# Reading the binding site of LppU

On a loop of LppU, a lipoprotein from Mycobacteroides, an isoleucine sits between two asparagines, a greasy side chain in polar company. That loop and a nearby strand form the core of the site for an 88-residue minibinder. The structures and binding effects described here all come from computation, and none has been measured.

The target sequence: MKITGKSKDAALALTDCNAPDTTHRIIQRVATPNECVRDADRRYYRNTAAGEWTACLDIYWNINDCLSVTNEGTHRVACNDSAAPIRIRATKLVLGVANAQMCPVGYPHPVRQYTICTEAQGWQ

The starting binder: ELREYRLPGADSEFRLVRLHRPRGSRSVTLEIESENGFVVEMRVSTAREFLRTARRYNSLGITLNGRPIFDEAFLAELYRLVREALAA

This is the structural model for those sequences.
């Protein structure tokens, strides 16, 4: 899965999970956003003529590259690509702990009980 | 003991940084690290818990160029080491 655009204008594109540009994984498919597990990283909701649909998403980190998060969306970049000022690398995954304070930039998951630690590359 | 592991189809190598059972503990602490410094850390009390935990890592939104962090061969070797450490 790949999400592009700003928060309220975001578009969802299906991708092969093995595709190099995948940025998110669907972890649940539900009708409404409140049906997602509370610690899902993101929710993509649409209400169409075919009915309500929500993709519950986790960020899909790759240990060998970075994610760049901008107003235009999330995309993969090389961690050493100085032309991309925002580059975030996953540095650690800790199971059994939901605590953002255990790392400089932590993404805690209190329901599923894990924390992803990350680190910004380059700019402060 | 430090060991190096290479995952099939991956550009990075995981190495075992730490595997021990603290004195008086019923659990084993395991830490592995990729070539670029990504860390996987676990604390498990049984070999079954280790397998379940490692499969959790493969199911959570973290990939190694589209492949699981714990491939079958790597998992089998770590399982053996964890079993030995739990029995010690």
């Amino acid at each position: 899965m790949k999400i592009t655009g700003k928060s309220k204008d975001a578009a969802l594109a299906l991708t092969d999970c093995n595709a190099p540009d995948t940025t998110h994984r669907i972890i649940q498919r539900v009708a409404t956003p409140n049906e997602c597990v509370r610690d899902a990283d993101r929710r993509y909701y649409r209400n169409t003529a075919a009915g309500e649909w929500t993709a519950c998403l986790d960020i899909y980190w790759n240990i060998n590259d970075c994610l760049s998060v901008t107003n235009e969306g999330t995309h993969r970049v090389a961690c050493n690509d100085s032309a991309a000022p925002i580059r975030i690398r996953a540095t650690k995954l800790v199971l059994g702990v939901a605590n953002a304070q255990m790392c400089p930039v932590g993404y805690p998951h209190p329901v599923r009980q894990y924390t992803i630690c990350t680190e910004a590359q380059g700019w402060q | 003991e430090l060991r190096e592991y290479r995952l099939p189809g991956a550009d990075s190598e995981f190495r075992l940084v730490r595997l021990h059972r603290p004195r008086g503990s019923r659990s084993v602490t395991l830490e592995i690290e990729s070539e670029n410094g990504f860390v996987v850390e676990m604390r498990v009390s049984t070999a079954r818990e280790f397998l379940r935990t490692a499969r959790r890592y493969n199911s959570l939104g973290i990939t190694l160029n589209g492949r699981p962090i714990f491939d079958e061969a790597f998992l089998a070797e770590l399982y053996r080491l964890v079993r030995e450490a739990l029995a010690a």

At the outset, the binder's third strand pairs with the target strand at T91 and L93, while a binder loop runs alongside target W61 to I63. The binder's first helix reaches target L95 and R112. Each mutant is made from, and compared with, the best design so far.

## 1. What happens when a serine and an aromatic trade roles?

S34W with F38S is predicted to weaken binding. Binder F38 rests against target I63, A90, T91 and K92, whereas serine only grazes that area, and W34 finds no lasting partner. Binder N36 also loses its hydrogen bonds. The missing ring is a plausible cause, though the two mutations are not separated.

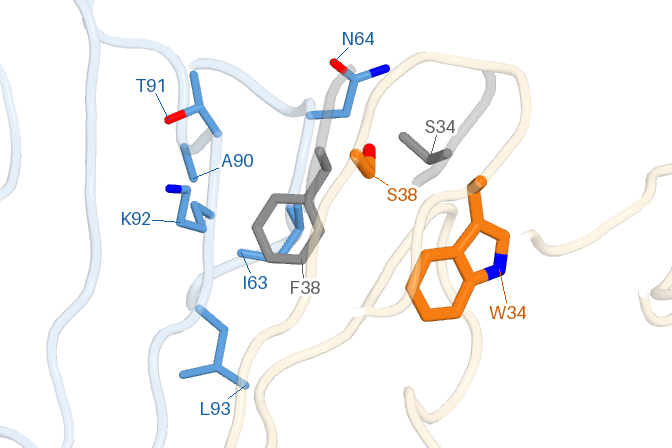
F38S and S34W near target I63 and A90 to L93, with old side chains gray, new ones orange and target residues blue. Dashes in these pictures mark polar contacts in a single prediction; only those that persist from model to model count as bonds in the text.

## 2. Can aspartate stand in for asparagine at 36?

With N36D, the modelled interface deteriorates. Binder N36 hydrogen-bonds to the backbone of target I63 and, through its own backbone, to target R89. Aspartate keeps neither bond. Its side chain cannot donate a hydrogen bond as an amide does, which may explain the loss.

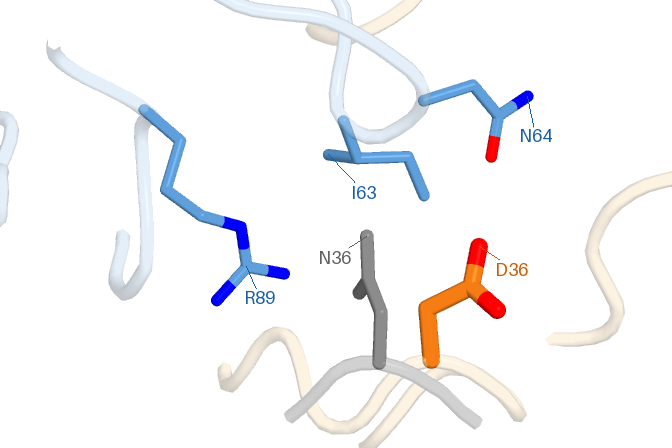
N36D beside target I63, N64 and R89.

## 3. How do proline at 14 and tryptophan at 38 fare?

Together, F14P and F38W are predicted to be damaging. Binder P14 gives up the contact with target I63, and W38 touches target I63, A90 and L93 but leaves T91 and K92. The binder shifts, losing a backbone bond to target W61. Either a strand disturbed by proline or the bulkier ring could be responsible.

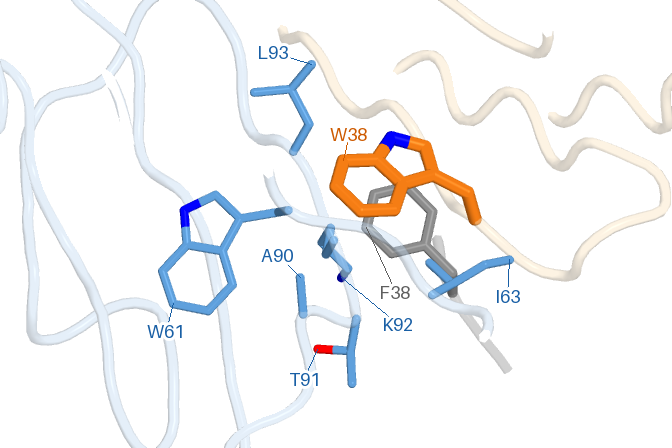
F38W with target W61, I63 and A90 to L93.

## 4. Does glycine at 11 make a difference?

D11G is predicted to strengthen binding, and it is carried forward. Neither residue at this binder loop position has a steady target contact, and binder T63 actually loses contacts with target Y60 to N62. The contacts do not explain the gain, although glycine may ease a turn in the binder.

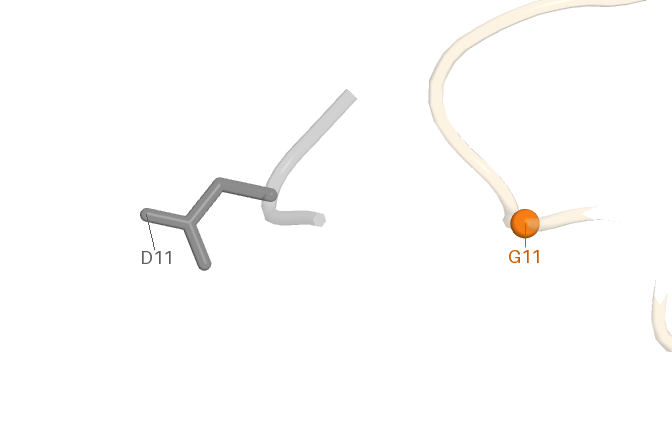
D11G, with the old binder laid onto the new pose and no target residue close enough to draw.

## 5. What does reversing the charge at 56 do?

R56E is predicted to weaken binding. From the binder's first helix, R56 hydrogen-bonds to the backbone of target R112, while glutamate makes no stable contact. It cannot donate that bond, and it may be unwelcome near a backbone carbonyl.

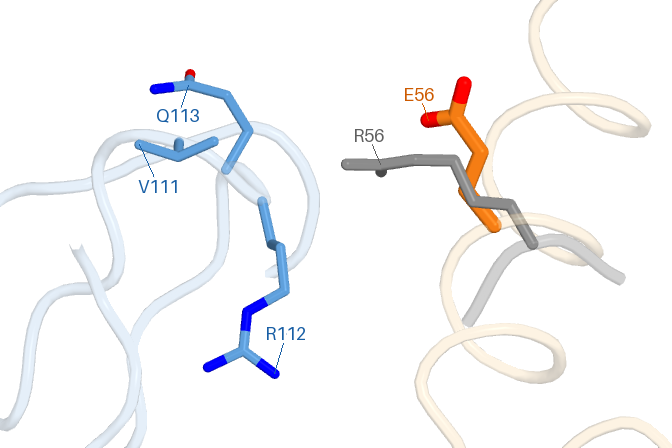
R56E near target V111, R112 and Q113.

## 6. What if valine 40 becomes alanine?

The modelled interface deteriorates sharply with V40A. In the best design so far, binder V40 lies against target L93 and L95, but alanine hardly reaches L93. Binder E41 and M42 also lose their hold on L95. Valine probably does two jobs, covering the leucines and favoring the extended shape that strand pairing needs.

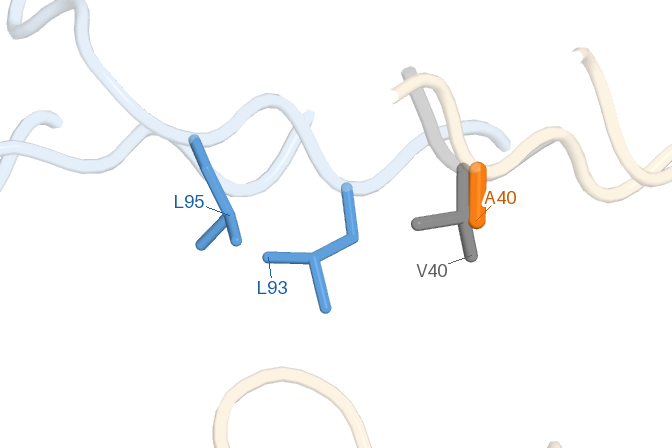
V40A opposite target L93 and L95.

## 7. How does a polar side chain suit position 64?

L64Q is predicted to be tolerated, with no clear gain, so leucine stays. Binder L64 touches target W61 and I63, and glutamine keeps only I63. Meanwhile, binder T63 recovers its contacts with target Y60 to N62, perhaps offsetting the loss.

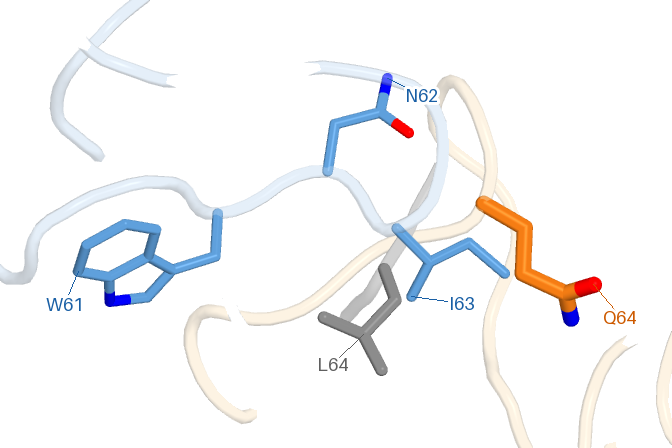
L64Q alongside target W61, N62 and I63.

## 8. What do two valines do to the binder loop?

I62V with L64V is predicted to be advantageous, and both join D11G in the best design so far. Binder residue 62 exchanges target L93 and Y114 for I116, while residue 64 keeps target I63 and releases W61.

Between them, binder T63 regains its backbone bond to target W61 and its packing against Y60 and N62. Smaller side chains may let the loop settle closer. However, L64Q restores the same contacts without a gain, so these cannot be the whole explanation, and neither valine can take sole credit.

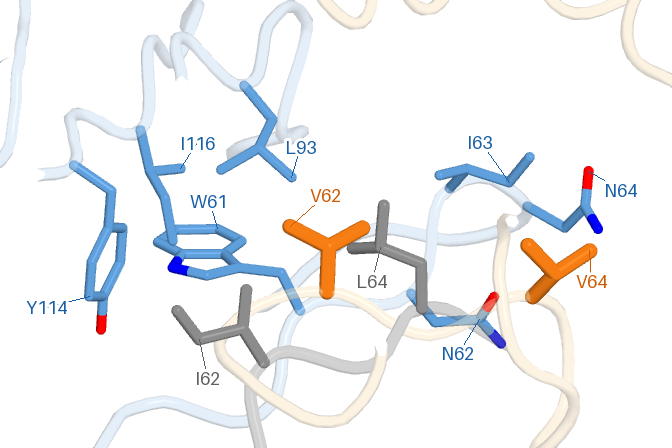
I62V and L64V among target W61 to N64, L93, Y114 and I116.

## 9. Does the glutamate at 35 matter?

E35A leaves predicted binding about the same and is not kept. Neither side chain at this binder loop position engages the target consistently. Binder Y57 stops packing against target Q113, at no evident cost.

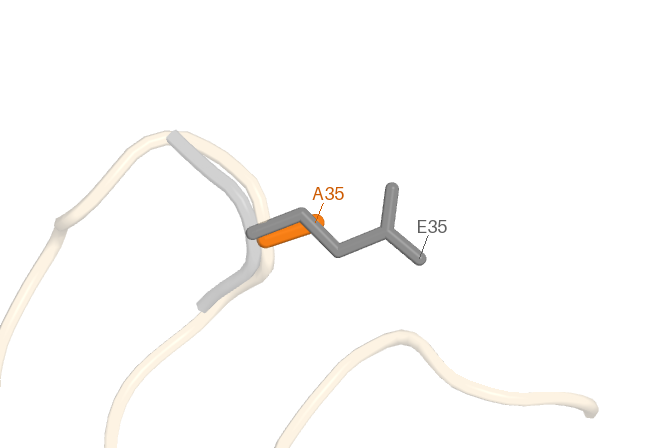
E35A, with no target residue near enough to draw.

## 10. What about a charge swap at 67?

R67E is predicted to be tolerated, but brings no improvement to carry forward. This binder loop residue has no regular partner on the target with either charge, which probably explains the indifference. The contact between binder F14 and target I63 also lapses.

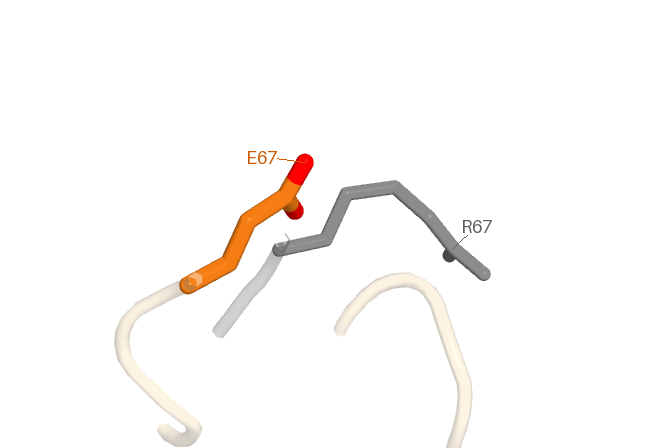
R67E, with no target residue within drawing range.

## 11. How do glutamine at 39 and isoleucine at 62 combine?

The pair V39Q and V62I is predicted to weaken binding. Like valine, binder Q39 bonds to the backbone of target T91 and L93 and leans on K92. Binder I62 keeps target I116 and adds W61. The contacts offer no explanation, but glutamine's weaker preference for strands and renewed crowding in the loop are both possibilities.

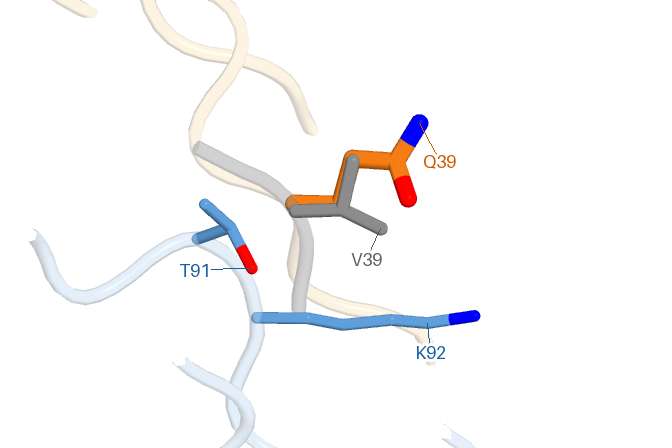
V39Q next to target T91 and K92.

## 12. What follows from leucine at 36 with alanine at 40?

N36L with V40A is predicted to be severely damaging. Binder N36 now hydrogen-bonds to target N64 and the backbone of I63, while leucine merely brushes N64. Binder A40 loses both target leucines, and F38 slips off target A90 and T91. V40A alone causes a large predicted loss in an earlier design, so the share due to N36L is unclear.

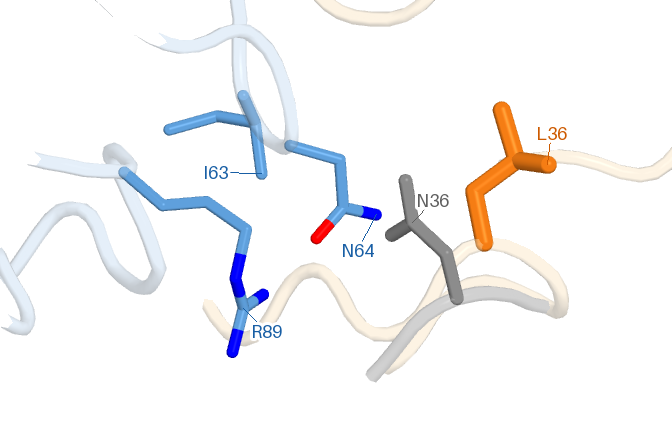
N36L near target I63, N64 and R89.

## 13. Can histidine fill the place of phenylalanine 38?

F38H is predicted to weaken binding greatly. Binder F38 spans target I63 and A90 to L93, bridging loop and strand. Histidine makes only glancing contact with target T91 and K92, and binder N36 loses both hydrogen bonds. The smaller, more polar ring seems a poor match for this largely nonpolar patch.

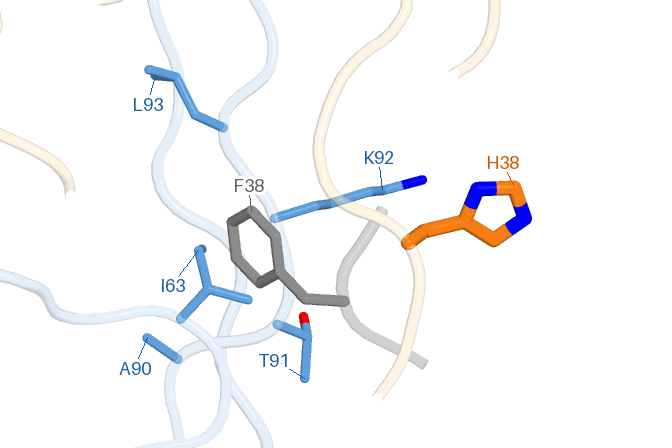
F38H against target I63 and A90 to L93.

## 14. How does an aromatic ring sit at 42?

With M42F, the modelled interface deteriorates. Both side chains pack against target L95 from the binder's third strand, so the contacts leave the result unexplained. Flexible methionine may simply fit where a rigid ring is awkward.

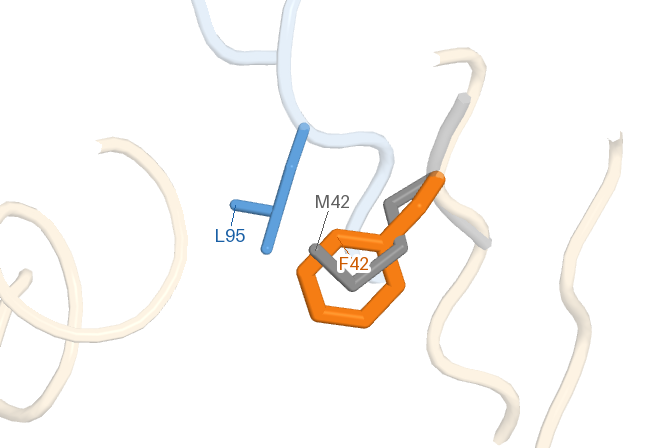
M42F beside target L95.

## 15. What comes of serine at 62 and leucine at 70?

Combining V62S and F70L is predicted to be damaging. Binder S62 leaves target I116 and only skims R25 and I27, while L70 loses phenylalanine's faint touch on target L95. The binder moves, and its Y57 loses hydrogen bonds to the backbone of target R112 and Q113. Removing a hydrophobic anchor at 62 could account for this, but F70L may contribute.

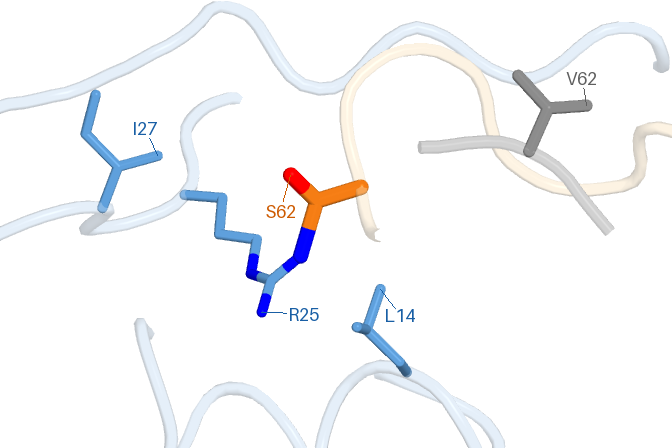
V62S near target L14, R25 and I27, with the old binder laid onto the new pose.

## 16. What does extra bulk do at 38 and 39?

The modelled interface deteriorates markedly under F38W and V39I. Binder W38 retains all of phenylalanine's partners and even adds a hydrogen bond to the backbone of target A90. Yet binder I39 lacks valine's backbone bond to target L93, binder T53 leaves target L95, and binder V62 leaves target I116. The added bulk may pry the strands apart, though either mutation could be the cause.

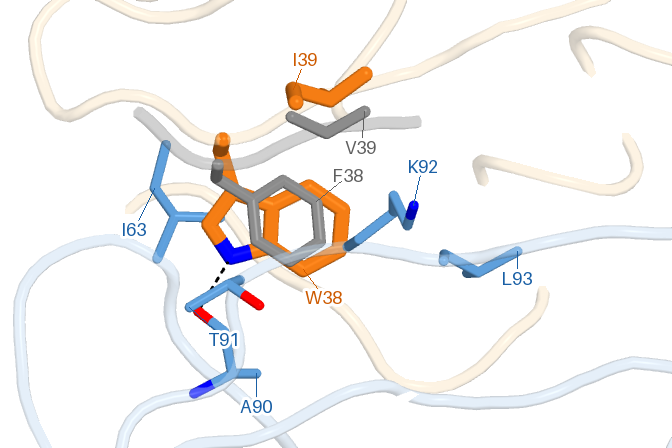
F38W and V39I facing target I63 and A90 to L93.

## What does LppU want from a binder?

The best design overall is mutant 8, carrying D11G, I62V and L64V. Its interface is modelled with confidence, and its predicted binding is far better than that of the starting binder.

The final sequence: ELREYRLPGAGSEFRLVRLHRPRGSRSVTLEIESENGFVVEMRVSTAREFLRTARRYNSLGVTVNGRPIFDEAFLAELYRLVREALAA

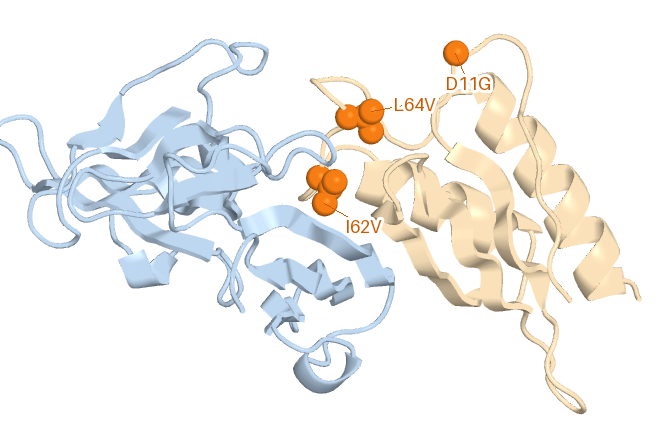
The final complex, with the target pale blue, the binder pale orange and side chains that differ from the start as orange spheres.

The predictions favor two stretches of backbone pairing. Binder V39 and E41 pair with target T91, L93 and L95, with E41 also forming a salt bridge to K92. Binder G61 and T63 pair with target W61 and I63.

Around that framework, they favor well-fitted hydrophobic side chains on the binder: phenylalanine at 38 between the target's loop and strand, valine at 40 over target L93 and L95, and methionine at 42 beside L95. In the binder loop, the preferred combination is valine at 62 and 64, although 64 also accepts glutamine in an earlier design. Asparagine at 36 and arginine at 56, both able to donate hydrogen bonds, outperform acidic replacements. Away from the interface, the binder's position 11 favors glycine, while 35 and 67 accept the changes tried.

The computed results argue most strongly against alanine at binder position 40 and histidine at 38. They also discourage larger rings along that strand: phenylalanine at 42 and both mutants containing tryptophan at 38 are predicted to bind more weakly, even where the new side chain keeps its contacts.